# A nanobody against PTS sugar transporter subunit IIA

The target was PTS sugar transporter subunit IIA from *Clostridium innocuum*.

Target sequence: MKDKEEILDIICRNAIEKYKLDDEFLEVIKAREQITSSYFGNCIAVPHPLTPFSDETFVSLGVLKKPIAWDKNHNVRVVMLVSIEKNNPKAFQFWYYMSTFVRNEELLQNFFKKTSFLRFTEILKISLEKDFD

Starting nanobody, numbered sequentially along the chain: QVQLQESGGGLVQPGGSLRLSCAASGRLDSNKTPSWFRQAPGKEREFVAVALRSTGSTFYADSVQGRFTVSRDDAKNTVYLQMNSLKPEDTAVYYCAIVDEDYGPDGVDYWGQGTQVTVSA

Structure prediction before any mutation:
Amino acid sequence: MKDKEEILDIICRNAIEKYKLDDEFLEVIKAREQITSSYFGNCIAVPHPLTPFSDETFVSLGVLKKPIAWDKNHNVRVVMLVSIEKNNPKAFQFWYYMSTFVRNEELLQNFFKKTSFLRFTEILKISLEKDFD
Amino acid sequence: QVQLQESGGGLVQPGGSLRLSCAASGRLDSNKTPSWFRQAPGKEREFVAVALRSTGSTFYADSVQGRFTVSRDDAKNTVYLQMNSLKPEDTAVYYCAIVDEDYGPDGVDYWGQGTQVTVSA
Repeated sequence: MKDKEEILDIICRNAIEKYKLDDEFLEVIKAREQITSSYFGNCIAVPHPLTPFSDETFVSLGVLKKPIAWDKNHNVRVVMLVSIEKNNPKAFQFWYYMSTFVRNEELLQNFFKKTSFLRFTEILKISLEKDFD
Repeated sequence: QVQLQESGGGLVQPGGSLRLSCAASGRLDSNKTPSWFRQAPGKEREFVAVALRSTGSTFYADSVQGRFTVSRDDAKNTVYLQMNSLKPEDTAVYYCAIVDEDYGPDGVDYWGQGTQVTVSA
């Protein structure tokens, strides 16, 4: 059974390869996670860097076969790695809806009316098929 | 070393208006901005509104959209919240908080003391 550190290693290394990131990205994610848990609610964790690290914004999703302990009080089933480029004008809005998304599916649908709810779902399915058995 | 001072709270009838102010003292990095939150009795703190310094854009929680207006006076380092068409469910302690614009409402660095808003018939 994979643990939190193993899951972070897998999802971060996949992102490093896909988005051509410096290897330091994994350490940056782990450092941020140690400040406070990235648990957002409803069995979802959202690991992210403390400060903007990547040249482009991306989301990498992993859906776990079994829930794992993420912090003292919470287990997670979905790990959503997020990296937002510096000065992205949608960053604040994104984080607002991410924090409310895990509580209200209707709000997520409203947020993605202009971007594509189906496209977001495709990212989830791709991550499940490739990143975690 | 940033200090926040909220003012403007009070008692108001349904349909009334109030204007809150948040004065920030000290230096803020360009990606940090005062933002409005509130906490109703028995509930968790929730985001209300922000005027982003980086872009000048404003963003509102769905529950207050169209009724509340956030604005800034950069010369005074002060953020305002104009609250119109107030409802009993707007009753809460309203907080000013310094947020990181890159990380949304979860990126709060500092909280103010809060100011009580009560909407009652």

Every structure and binding effect described here was computed, not measured.

## CDR3 and the surface around target H48 and W95

We begin with G104D in the nanobody's CDR3 loop, where the glycine only grazed target F92 and W95. The candidate ranked lower than the starting design, which remained the running best. The model could not place it reliably on the target; perhaps the loop needed glycine's flexibility or had no room for a charged side chain.

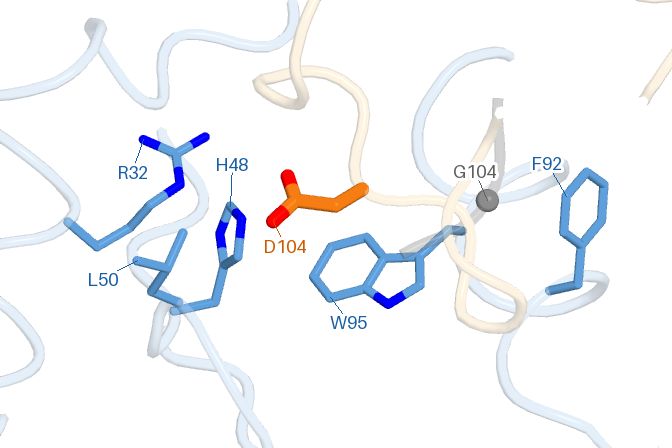
G104D is laid onto the earlier pose near target H48, F92 and W95, with the old side chain gray, the new one orange and target residues blue. The close-ups each come from a single predicted structure, whose polar contacts are dashed; a bond that most other predictions lack is treated as absent in the text.

Next came Y103F/G107S, also in CDR3. The tyrosine lay against target H48, L50, T51 and W95 and hydrogen-bonded to the backbone of P49, L50 and T51, while binder G107 had no lasting contact. The predicted effect was positive, and this became the running best. F103 rested on target H48, L50, T51 and P52 without those hydrogen bonds, and S107 stayed clear. The patch may have valued the ring more than its hydroxyl, although the two substitutions were not separated.

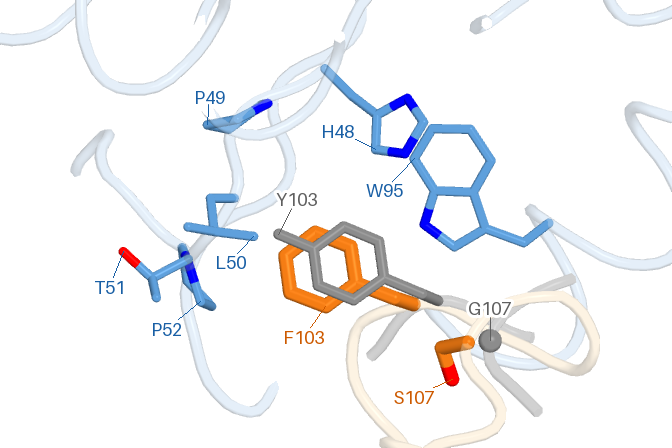
Y103F/G107S is shown with target H48 through P52 and W95.

E101D/G104F shortened an acidic side chain that brushed target A91 and F92, and put a ring on the glycine near target F92 and W95. By the model, this candidate was far less likely to bind. No dependable arrangement emerged. Crowding at binder position 104 would fit the earlier aspartate result, but E101D could also have contributed.

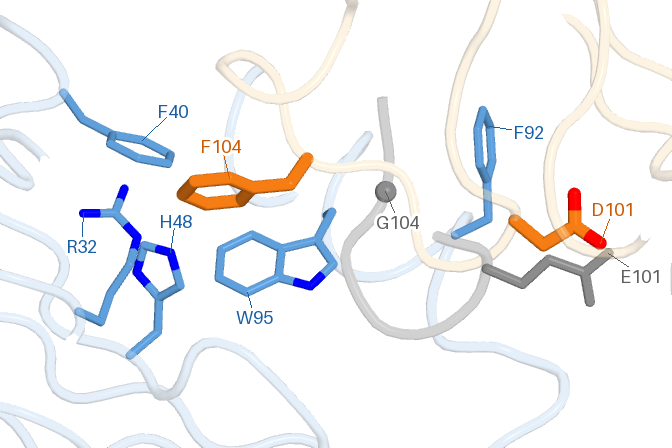
E101D/G104F appears beside target R32, F40, H48, F92 and W95.

P105V replaced a CDR3 proline that sat against target F92 and Y96. It was predicted to destabilize the complex greatly, and the nanobody's placement became uncertain. Valine is also small and nonpolar, so the missing property was probably proline's ring and its restraint on the backbone.

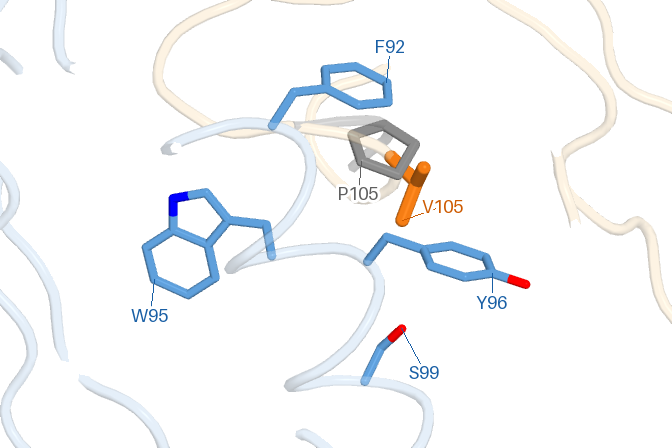
P105V is shown with target F92, W95, Y96 and S99.

## The target loops at P52 and I84, and the rim at R103

The next candidate combined T55S in CDR2 with D102F in CDR3. The threonine scarcely reached target P89. The aspartate touched target P52, hydrogen-bonded to the backbone of N87, and bonded through its own backbone to W95. The pair ranked higher and was carried forward.

F102 gave up the N87 bond but kept the one to W95, and its ring reached target P52, I84, E85 and A91. Binder P105 also gained contact with W95, while S55 made no lasting contact. Covering a largely nonpolar patch with an aromatic ring was the likeliest explanation, though a contribution from the serine could not be excluded.

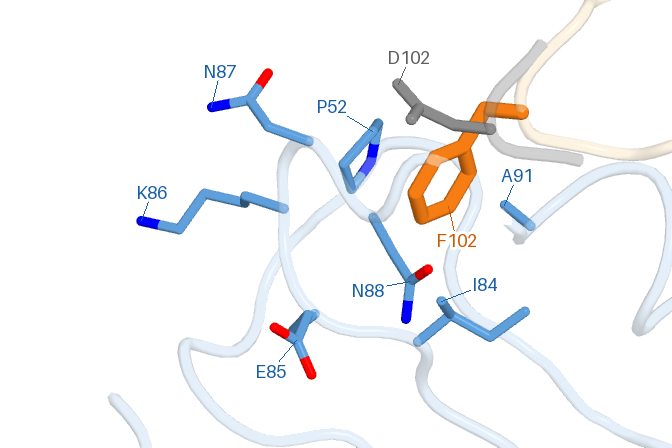
D102F is shown among target P52, I84 through N88, and A91.

D100N/D106E altered two peripheral CDR3 aspartates, the first just reaching target F92 and the second skimming F40, S99 and R103. The predicted effect was negative. N100 remained marginal, E106 only brushed target R103, and binder F102 traded target I84 for N87. That shift suggested that even conservative substitutions could change how the loop sat.

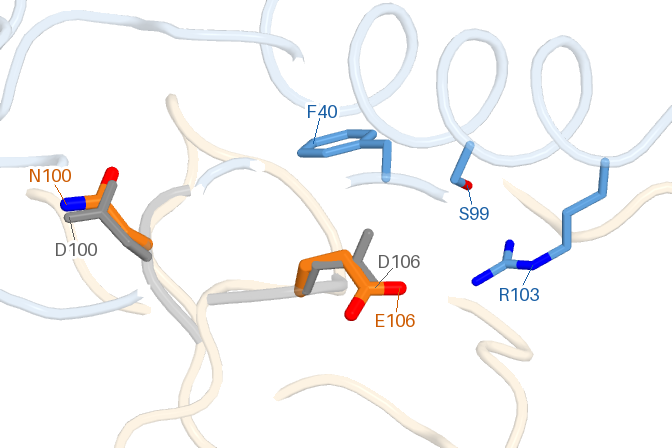
D100N/D106E appears with target F40, S99 and R103.

## Target F92 and the H48 to P52 loop

V50I/F103H changed a CDR2 valine resting on target F92 and the ring lying along target H48, L50, T51 and P52. This candidate ranked lower than the running best. I50 still met F92, but H103 offered only a hydrogen bond to the backbone of target L50. Binder L52 lost F92, and F102 lost target P52 and I84 while gaining N87. The more polar histidine may have covered the loop poorly, or isoleucine may have nudged its neighbours.

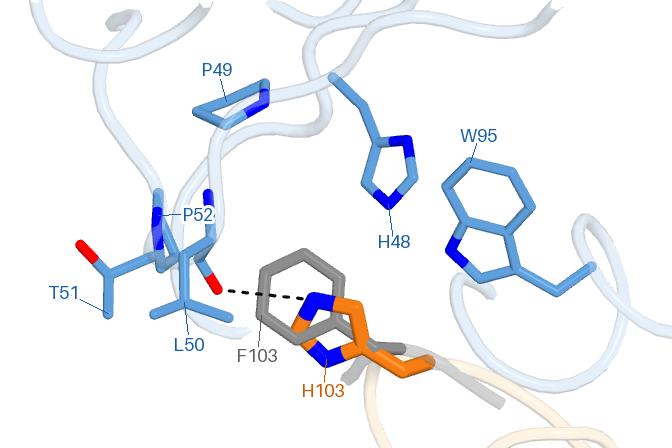
F103H is shown beside target H48 through P52 and W95.

V99L/F103L put leucine in place of that same ring and of the CDR3 valine touching target F92. The model judged binding far less likely. L99 kept its F92 contact, whereas L103 only grazed target L50 and W95. Hydrophobicity alone was apparently no substitute for a broad, flat ring, although the extra bulk at position 99 may have shared the blame.

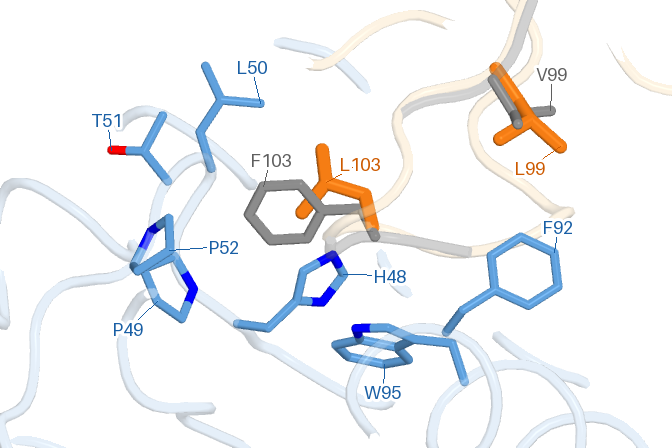
V99L/F103L appears with target H48 through P52, F92 and W95.

## The helical face from target F92 to R103

V50F/F59M added one ring to CDR2 and removed another. V50 had contacted target F92, and F59 had spanned F92, Q93, Y96 and Y97. The predicted effect was strongly negative. With no reliable placement, contacts could not explain it; crowding at position 50 and lost aromatic coverage at 59 were both plausible.

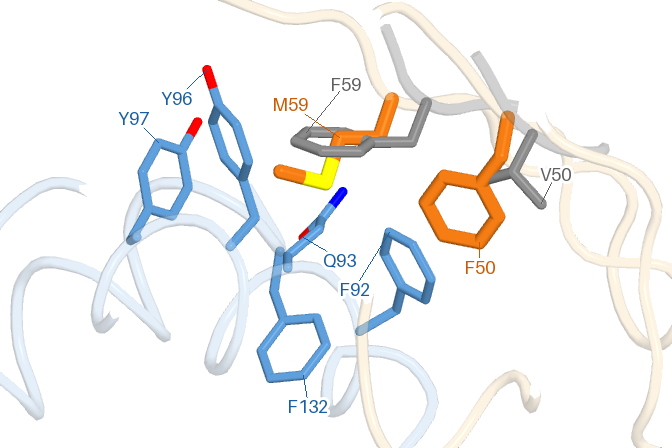
V50F/F59M is shown with target F92, Q93, Y96, Y97 and F132.

E101R reversed the charge of a CDR3 residue whose backbone, in the running best, hydrogen-bonded to the backbone of target F92. The candidate ranked far lower, and the model settled on no clear binding mode. Arginine can make the same backbone bond, so its charge or length presumably disturbed the loop or its approach.

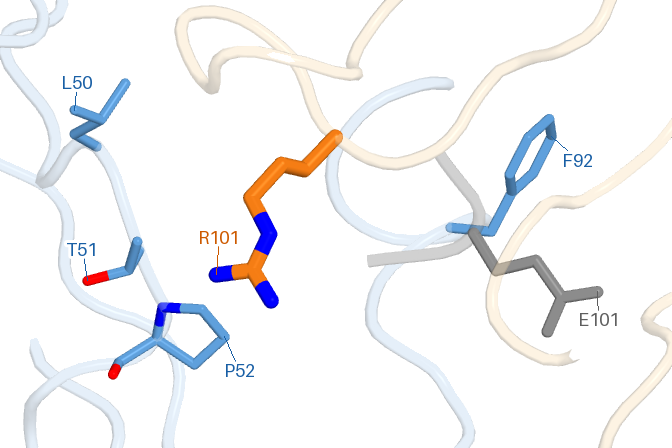
E101R is laid onto the earlier pose beside target L50, T51, P52 and F92.

P105L/D106F replaced the proline nestled against target F92, W95 and Y96, along with the aspartate skimming F40, S99 and R103. Together they were predicted to destabilize the complex severely. No trustworthy contacts could be read, but the result echoed P105V and fitted the idea that proline held CDR3 in shape.

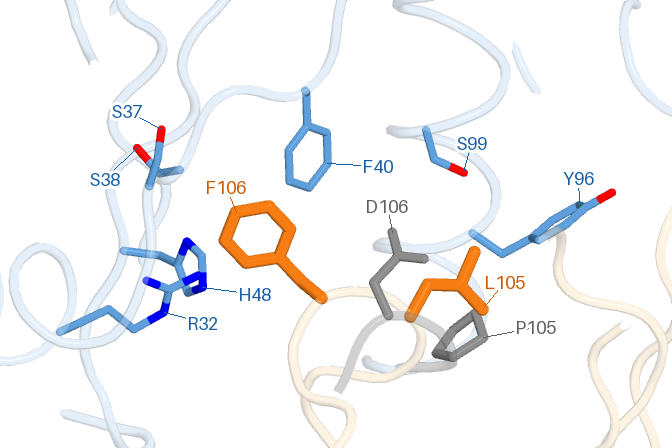
P105L/D106F appears near target F40, H48, Y96 and S99.

L52Y placed a phenol ring where a CDR2 leucine leaned on target F92. By the model, binding became much less likely, and the docking was uncertain. Tyrosine's hydroxyl can be costly to bury without a partner, which offered one possible reason.

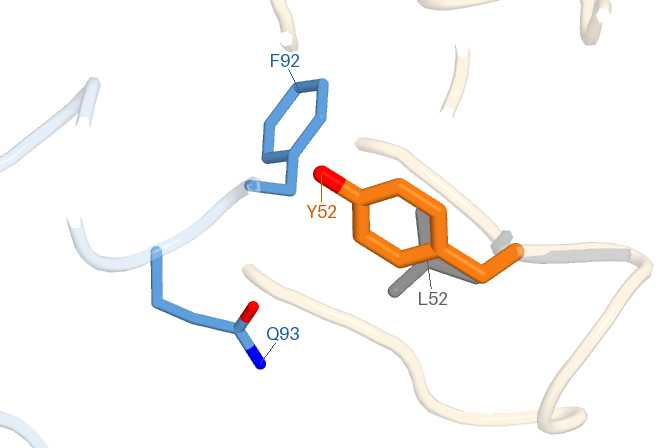
L52Y is laid onto the earlier pose next to target F92 and Q93.

## Around target P52, W95 and Q93

F102D/F103Y restored two starting residues. F102 had covered target P52, I84, E85 and A91, with a backbone bond to W95, and F103 had lined H48, L50, T51 and P52. The candidate ranked lower. D102 regained its bond to target N87 but lost I84, E85 and A91, while Y103 touched H48, T51, P52 and W95 and bonded to the P49 backbone. The added hydrogen bonds seemingly did not repay the lost packing.

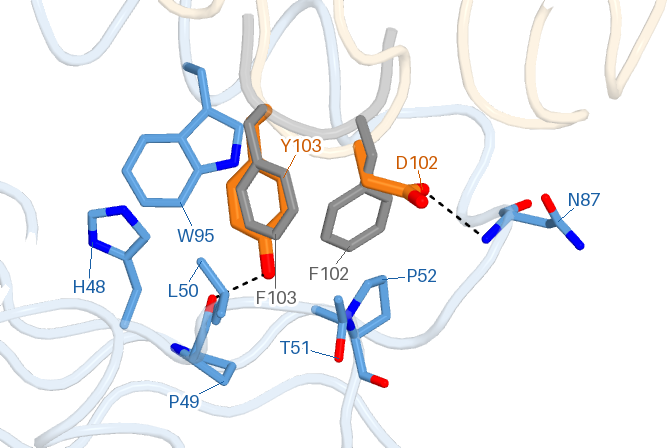
F102D/F103Y is shown with target H48 through P52, N87 and W95.

F102M/F103Y replaced the same two rings on either side of target P52, this time keeping position 102 nonpolar. Its predicted effect was negative. M102 held target P52, A91 and the W95 bond but missed I84 and E85. Y103 touched H48, L50 and W95 and bonded to the backbone of P49, L50 and T51. Flexible methionine may have filled the patch less well, though the tyrosine could also have mattered.

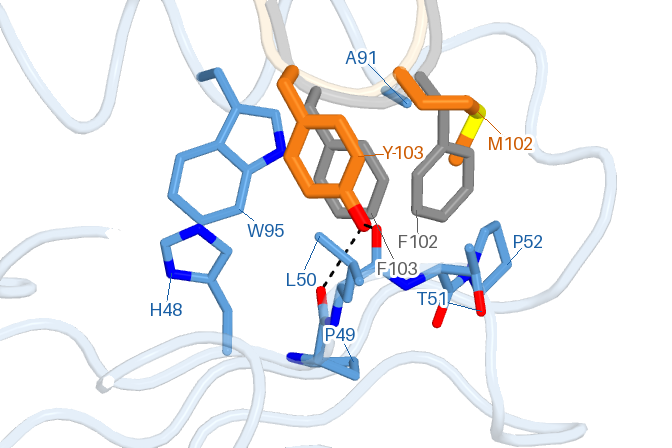
F102M/F103Y appears with target H48 through P52, A91 and W95.

L52F returned to the CDR2 leucine on target F92. This substitution was predicted to stabilize the complex and joined the running best. F52 kept F92 and also reached target Q93. An aromatic ring therefore seemed welcome here, which pointed to the hydroxyl as the likely problem in L52Y.

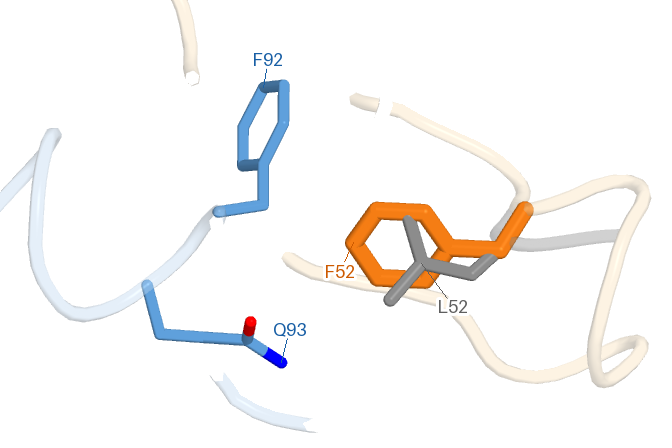
L52F is shown beside target F92 and Q93.

F102W/F103Y enlarged the ring on target P52, I84, E85 and A91, and added a hydroxyl to the one now lining H48 through P52. It ranked far lower than the running best. W102 kept P52 and made a backbone bond to W95, but exchanged its other partners for target K86 and N87. Y103 bonded to the P49 and L50 backbone yet rested only on H48 and W95, and binder P105 lost W95. Tryptophan was probably too large for the patch, although it was never tried without the tyrosine.

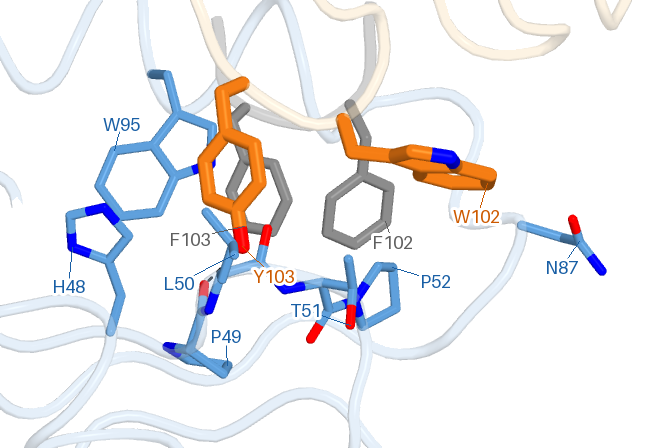
F102W/F103Y appears with target H48 through P52, N87 and W95.

## The interface as a whole

The overall best design carried L52F/T55S/D102F/Y103F/G107S. It ranked far higher than the start, and its interface was predicted with confidence.

Final sequence: QVQLQESGGGLVQPGGSLRLSCAASGRLDSNKTPSWFRQAPGKEREFVAVAFRSSGSTFYADSVQGRFTVSRDDAKNTVYLQMNSLKPEDTAVYYCAIVDEFFGPDSVDYWGQGTQVTVSA

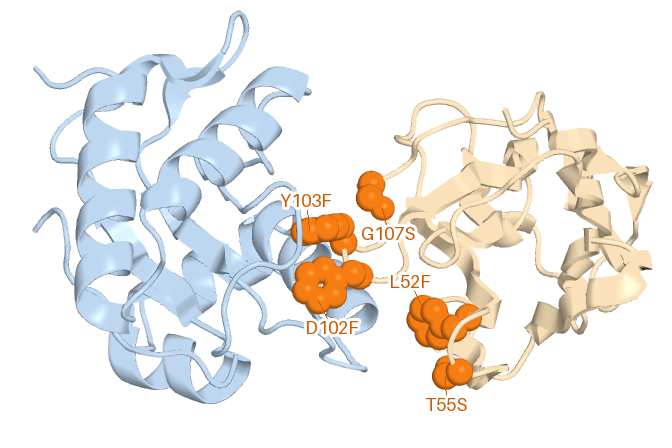
The whole final complex is shown with the target pale blue, the binder pale orange and the side chains that differ from the start as orange spheres.

So what did this target want? The predictions favored a nonpolar surround for target F92, supplied by binder F47, V50, F52, F59, V99 and P105. Binder F47, F59, A61 and P105 covered target Y96, and the backbone of D62 hydrogen-bonded to it. At the rim, binder D106 formed a salt bridge with target R103.

They also favored phenylalanine at binder position 52, at 102 against target P52, I84, E85 and A91, and at 103 along target H48 through P52. Only the first was tested as a lone substitution, but every alternative at the other two belonged to a lower-ranked design, even when it made more hydrogen bonds.

Finally, the predictions favored keeping binder E101, G104 and P105, probably to preserve the shape of CDR3. They argued against tyrosine at 52 and, less directly, against larger side chains at 50 and 99 or losing the ring at 59.